The starting design was a 118-residue nanobody aimed at a thioesterase domain-containing protein from Gammaproteobacteria. All structures and binding effects described here were computed, not measured.

Target sequence: MSSFPRQPAAEQRPASFQEFIGLERWTDAGGVARVRLGHRPELMNYLQQLHGGVLMSVLDAAMAQAIRACLPDCSMVTIDMATHFMGSARGELRAVGRVVRRTRTICFCTAEICNEDGEVIAMASGSFRYRAAKP

Starting nanobody: QVQLVESGGGLVQPGGSLRLSCAASGFTFKKYIMNWYRQVPGQGLEWVTSINVEGISFYADSVKGRFTVSRDNPKSTVSLQMNSLKPEDTGVYYCMALHVWNPSPDHWGQGTQVTVSS

Folding the sequences together gives this model.
């Protein structure tokens, strides 16, 4: 953002979907892949619950972050994802992800979302094609 | 004060079994994902298994079918049954408590040595 002239929003930065919805991701000190999504009214459905697609996006991001935790410079694309919605979700979401198997080209991952009380809201498994960064 | 204390390590022959235990105190155990990691000589820290708050277990491919994780929430313990042990399973095994909502800091035990050797 310049300090003087205002630039068109599209040229200032491209918005990724994750950035647009306000998704935060990181690897903690123990190597755990984590995702946080703060409360956004725009993400709620008419029943004041988060859309299932939002939960899937958080789970996908958590699994992808788990791959980045062990392969920080790789490129990746989601191949498939299976999601179990286990509870209603409102407000902030927090998730963890995990790589359970890695081949030369595929990572198999799981993720789960919990609420503040420690209840599992949703879980996913998925696979990702990845390519390690070149030397 | 938070404590995780592993026990049950030792020396065992290939093909043998061991049962590790991790006793937890100082936090609400049932709200944590419990994990086992291992430090294998010549390798970094390796994730072995996790069991979530619903009791659903996940395993690294290298141990699937041989290891079984379980938790006893009333006793605040997590256990790891290790069967069909191989020399490559040798290492220091750590339990770790992970809270999805409140991440900082993770709680780690001191480790217990497992040696698989003839």

Residues are numbered sequentially along each chain, not by an antibody scheme. The nanobody lay across several target strands and their adjoining loops. In CDR3, His99 and Val100 made backbone hydrogen bonds to target Arg34, and Trp101 made one to target Arg94. In CDR2, Asn52 hydrogen-bonded to target Glu112, while Ile56 and Phe58 rested on target Met123. The framework joined in, with Trp47 against target Arg98 and Val100, and Asp61 against target Arg101. Both chains had a valine at position 100. Each trial mutated the working design, meaning the best nanobody so far.

Trial 1 combined K31N in CDR1 with V100M in CDR3, and the variant was predicted to bind far less tightly than the starting design. Lys31 had only grazed target Asp117, whereas the binder's Val100 had nestled among target Arg94, Ala95, Val96 and Cys114. The variant could not be placed reliably on the target. A longer methionine may have crowded that site, although the two mutations could not be separated.

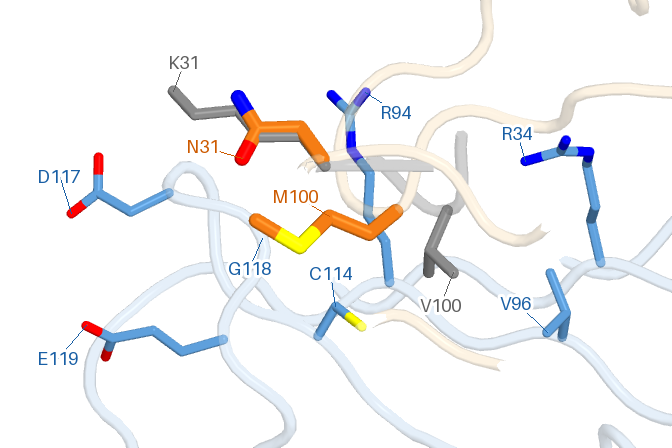
V100M and K31N overlaid on the earlier pose near target Arg34, Val96, Cys114 and Asp117, with old side chains gray, new ones orange and target residues blue. The close-ups each come from a single predicted structure, whose polar contacts are dashed; only those that persist from model to model count as bonds in the text.

Trial 2 made I33H in CDR1, which, according to the structural model, greatly decreased binding. Ile33 had leaned on target Glu112, and with histidine no dependable pose emerged. A rigid, polar ring probably fitted poorly where a branched aliphatic side chain had sat.

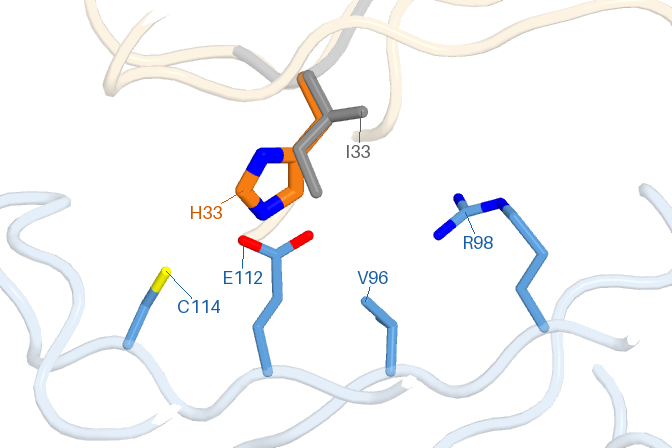
I33H overlaid on the earlier pose beside target Val96, Arg98, Glu112 and Cys114.

Trial 3 paired Y32H in CDR1 with F58Y in CDR2, and the mutant was expected to bind less avidly than the working design. Position 32 had no lasting target contact with either side chain, and Tyr58 touched target Thr110 and Met123 just as phenylalanine had. The contacts did not explain the loss.

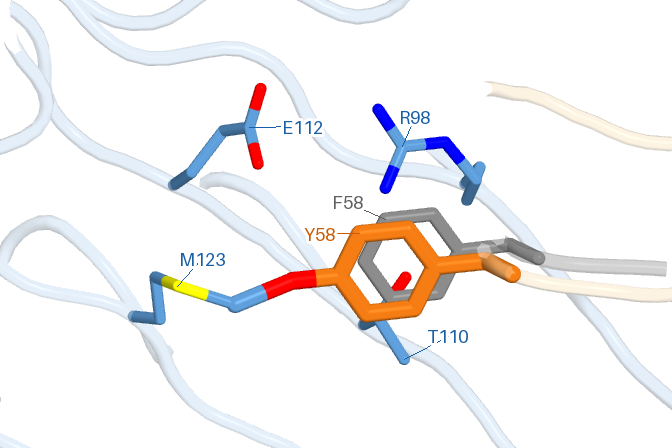
F58Y with target Arg98, Thr110, Glu112 and Met123.

Trial 4 introduced K31R in CDR1 and H99F in CDR3, giving a variant predicted to bind more tightly. Arg31 brushed target Gly118 as well as Asp117. Phe99 kept the backbone hydrogen bond to target Arg34 and added packing on Gly118, whose lack of a side chain can let a ring lie close. Nearby, Trp101 gained hydrogen bonds to the backbone of target Cys114 and Asn115, while Pro103 left target Arg34. Neither mutation could be credited alone, and both entered the working design.

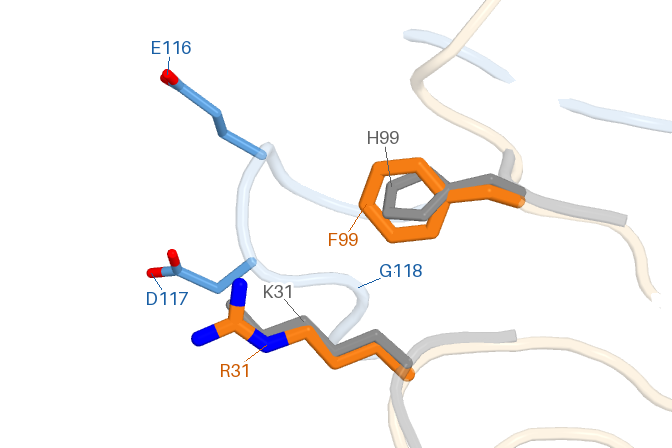
H99F and K31R beside target Glu116, Asp117 and Gly118.

Trial 5 tested R31Y with W101N, and modelled binding fell sharply. Arg31 had made only glancing contact, but Trp101 had spread over target Glu92, Arg94, Cys114, Asn115 and Glu116. The variant had no credible pose. Asparagine cannot cover the surface that an indole does, so W101N was the likelier cause.

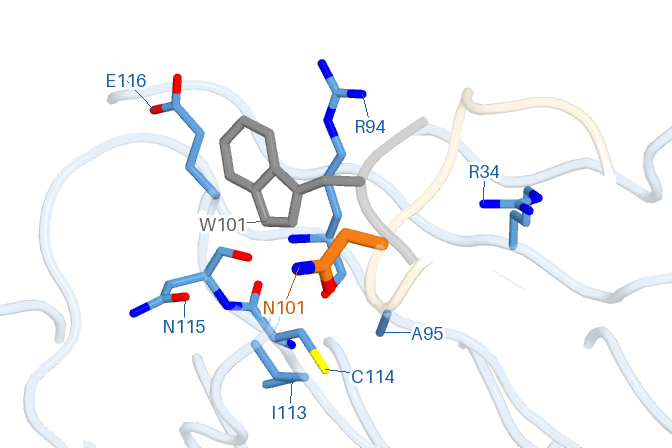
W101N overlaid on the earlier pose among target Arg94, Cys114, Asn115 and Glu116.

Trial 6 combined E54L and F58Y, both in CDR2, and the mutant was expected to bind more avidly. Glu54 had touched target Val120, and leucine reached Met86 too, putting a hydrocarbon side chain against two nonpolar partners. Tyr58 kept target Arg98 and Thr110 but exchanged Met123 for target Val100. Ser50 gained a hydrogen bond to target Arg98 and Pro103 returned to Arg34, although Asp61 and Trp101 each lost a hydrogen bond. Since F58Y had also appeared in the weaker variant of trial 3, leucine was the more plausible contributor, though this was not isolated. Both mutations were carried forward.

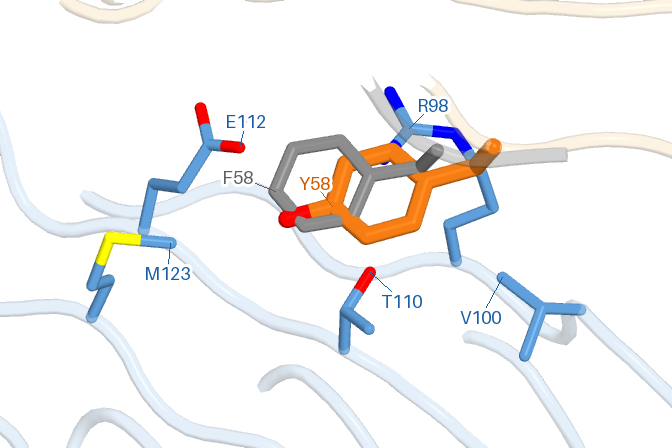
F58Y among target Arg98, Val100, Thr110, Glu112 and Met123.

Trial 7 made Y58R in CDR2 and L98F in CDR3, and the variant was predicted to bind much less tightly. Tyr58 had lain on target Arg98, Val100 and Thr110, and Leu98 on target Val32. No reliable complex was obtained. Charge repulsion from target Arg98 or excess bulk beside Val32 could each have been responsible.

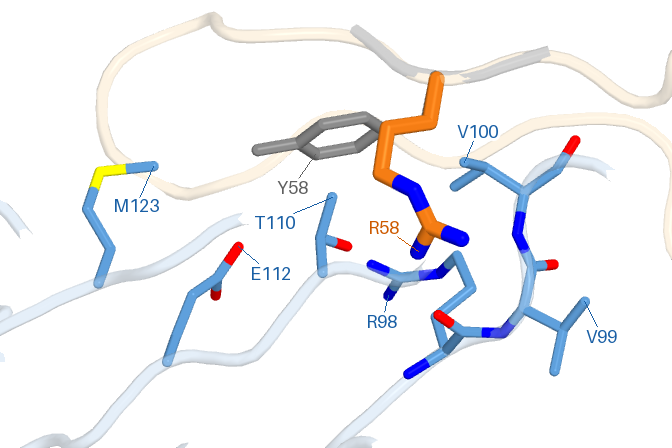
Y58R overlaid on the earlier pose near target Arg98, Val100 and Thr110.

Trial 8 made V53N in CDR2, which decreased binding in the structural model. Val53 had skimmed target Gly118 and Val120. Asparagine formed a hydrogen bond to the Gly118 backbone, while Pro103 lost its contact with target Arg34. A polar group must shed water to make such a bond, and here the exchange may not have paid.

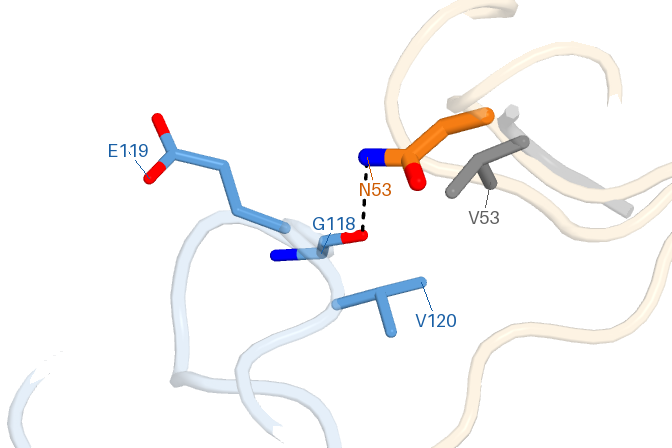
V53N next to target Gly118, Glu119 and Val120.

Trial 9 brought together L98F and V100M in CDR3, and the mutant was expected to bind far less avidly. Phe98 extended from target Val32 to Arg34 and Val96, and Met100 added target Arg94, Glu112 and Ile113 to valine's contacts. Trp101 also hydrogen-bonded to the backbone of target Cys114 and Asn115. However, the hydrogen bonds from Phe99 to target Arg34 and from Ser50 to target Arg98 disappeared. The larger side chains seemed to touch more of the target at the cost of unseating their neighbors.

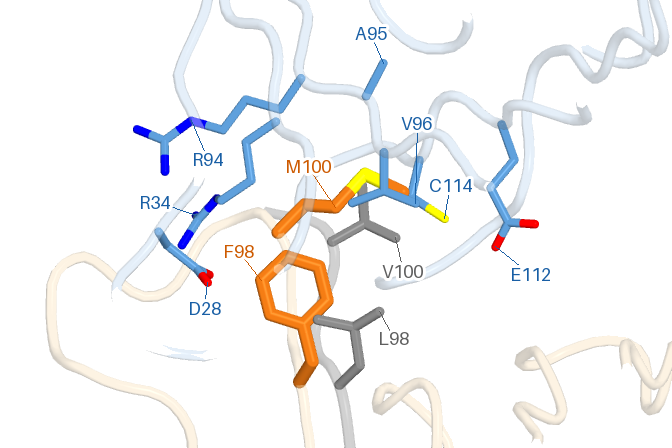
V100M and L98F among target Arg34, Arg94, Val96, Glu112 and Cys114.

Trial 10 tested P103F in CDR3, and the variant was predicted to bind about as well as the working design. Proline had rested on target Arg34, whereas phenylalanine met target Trp26, Arg36 and Arg94, and Asn102 gained a backbone hydrogen bond to Arg34. The new contacts may have been offset by losing proline's rigidity. Pro103 was retained.

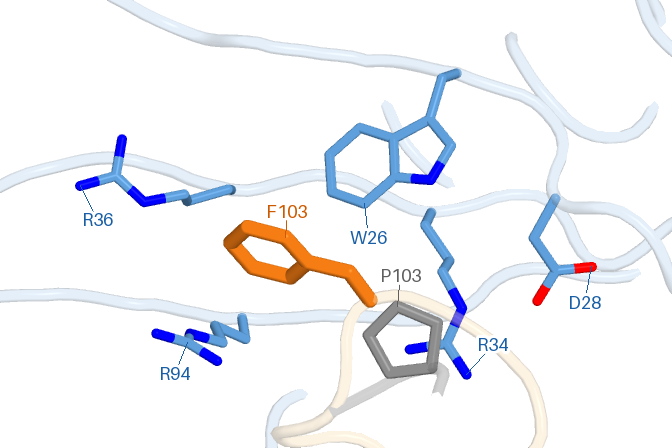
P103F with target Trp26, Arg34, Arg36 and Arg94.

Trial 11 made I56A in CDR2, and computed binding decreased. Isoleucine had packed against target Met123, while alanine made no persistent contact. Its lone methyl group was presumably too short to preserve this hydrophobic pairing.

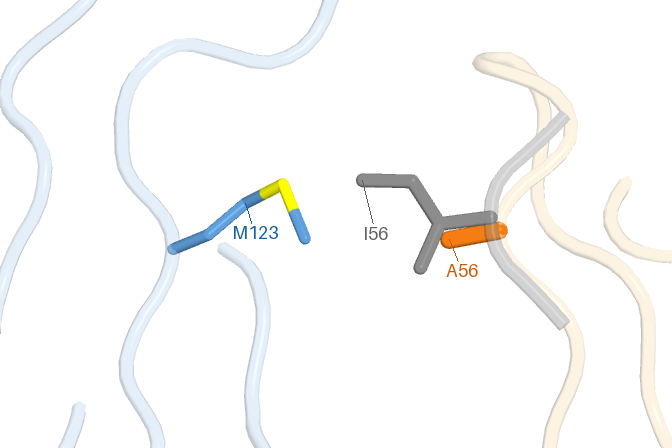
I56A opposite target Met123.

Trial 12 introduced P105E in CDR3, and the mutant was expected to bind more avidly. Neither proline nor glutamate touched the target consistently, so contacts offered no explanation. A change in loop flexibility or a longer-range attraction to the target's arginines was possible. Glu105 joined the working design.

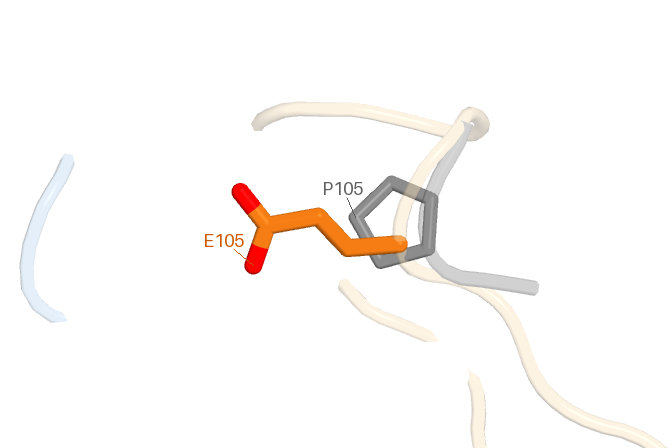
P105E, with no target residue close enough to be drawn.

Trial 13 paired F99E with V100A in CDR3, and the variant was predicted to bind far less tightly. Phe99 had covered target Gly118, the binder's Val100 had packed on target Ala95, Val96 and Cys114, and both had bonded to Arg34 through their backbones. The variant found no convincing pose. Alanine probably underfilled its site, and glutamate may have been repelled by the acidic loop bearing target Glu116 and Asp117.

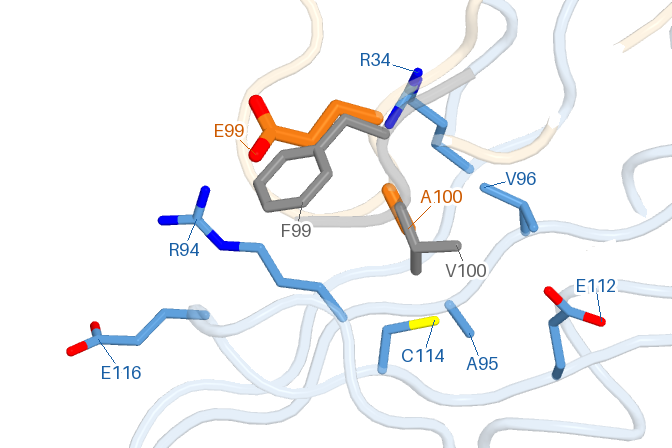
V100A and F99E overlaid on the earlier pose near target Arg34, Val96, Cys114 and Glu116.

Trial 14 combined Y58W in CDR2 with F99L in CDR3, and according to the structural model binding decreased. Trp58 added target Arg98 and Met123 to tyrosine's contacts, but framework Trp47 lost touch with target Val100. Leu99 preserved the backbone bond to target Arg34 without packing on Gly118. Either crowding by the indole or removal of the phenyl ring could have explained the result.

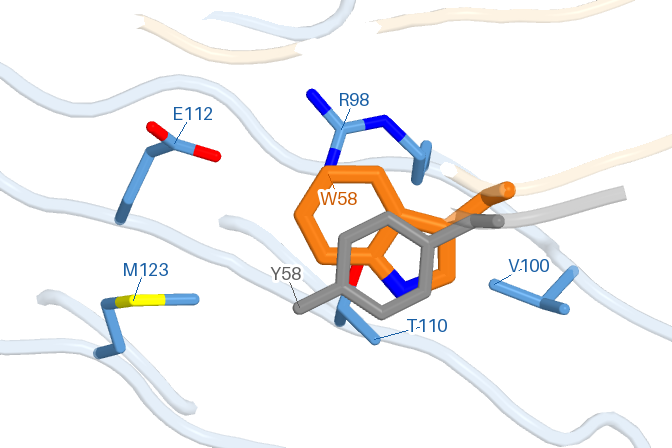
Y58W among target Arg98, Val100, Thr110 and Met123.

Trial 15 made W101F in CDR3, and the mutant was expected to bind less avidly. Phenylalanine kept the same partners, target Glu92, Arg94, Asn115 and Glu116, along with the backbone bond to Arg94. Elsewhere, Arg31 lost a hydrogen bond to the backbone of target Asp117, and Trp47 and Leu54 each lost a packing contact. The smaller ring may have filled the site less fully and let the nanobody shift.

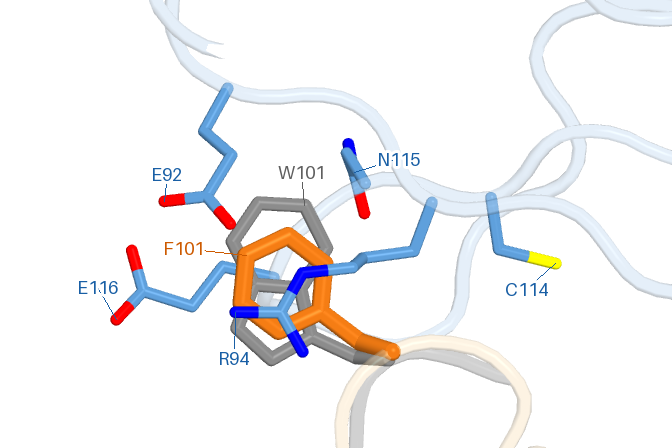
W101F with target Glu92, Arg94, Asn115 and Glu116.

Trial 16 tested L54S in CDR2, giving a variant predicted to bind less tightly. Leucine had pressed against target Met86 and Val120, which serine scarcely reached. This single mutation supported the inference that the patch preferred a sizeable nonpolar side chain.

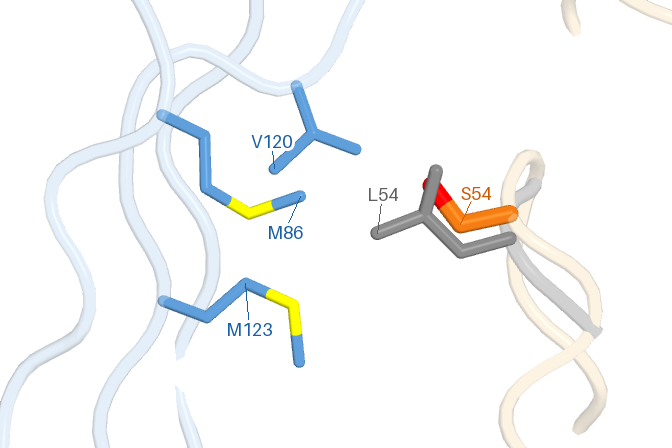
L54S facing target Met86, Val120 and Met123.

Trial 17 combined N35Y in CDR1 with V100W in CDR3, and modelled binding dropped steeply. Asn35 had made no sustained target contact, while the binder's Val100 had fitted against target Ala95, Val96 and Cys114. The variant could not be positioned with confidence. Tryptophan was probably too large for that space, though Tyr35 might also have disturbed the nanobody.

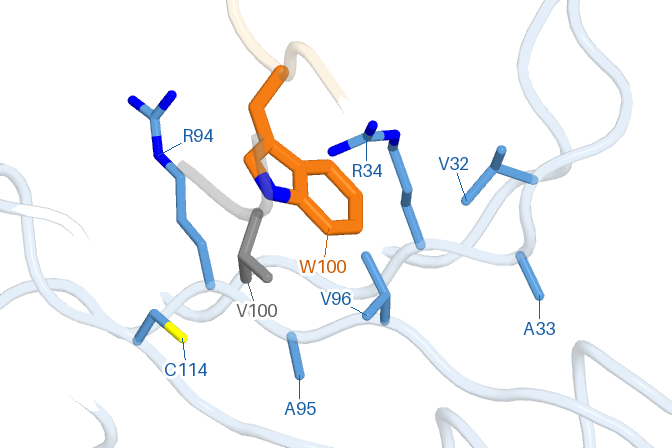
V100W overlaid on the earlier pose among target Arg34, Ala95, Val96 and Cys114.

The best design overall was the one from trial 12, carrying K31R, E54L, F58Y, H99F and P105E. It was predicted to bind far better than the starting nanobody, and its interface was modelled with confidence.

Final nanobody: QVQLVESGGGLVQPGGSLRLSCAASGFTFKRYIMNWYRQVPGQGLEWVTSINVLGISYYADSVKGRFTVSRDNPKSTVSLQMNSLKPEDTGVYYCMALFVWNPSEDHWGQGTQVTVSS

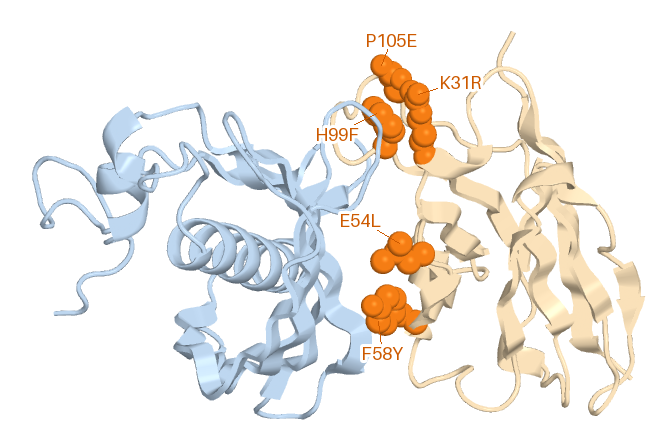
The final complex, with the target pale blue, the binder pale orange and side chains differing from the start as orange spheres.

The predictions favored a CDR3 held by backbone hydrogen bonds from positions 99 and 100 to target Arg34 and from 101 to target Arg94. Its preferred side chains were phenylalanine at 99 over target Gly118, a compact valine at 100 against target Ala95, Val96 and Cys114, and tryptophan at 101, with leucine at 98 on target Val32. Every variant altering 98 or 100 fared far worse, although each carried a second mutation. Position 103 accepted proline or phenylalanine, and glutamate was favored over proline at 105.

In CDR2, the predictions favored substantial aliphatic side chains at 54, for target Met86 and Val120, and at 56, for target Met123. An aromatic ring no larger than tyrosine appeared to suit 58. Around these contacts, the final model placed hydrogen bonds from Arg31, Ser50 and Asn52 to target Asp117, Arg98 and Glu112, respectively, and salt bridges from Asp61 and Asp106 to target Arg101 and Arg34.

The changes to avoid, by these predictions, were shrinking 54, 56 or 101, putting histidine at 33 or asparagine at 53, and probably resizing 98 or 100. Extra contacts alone did not raise predicted affinity, particularly when existing hydrogen bonds were lost to make room for them.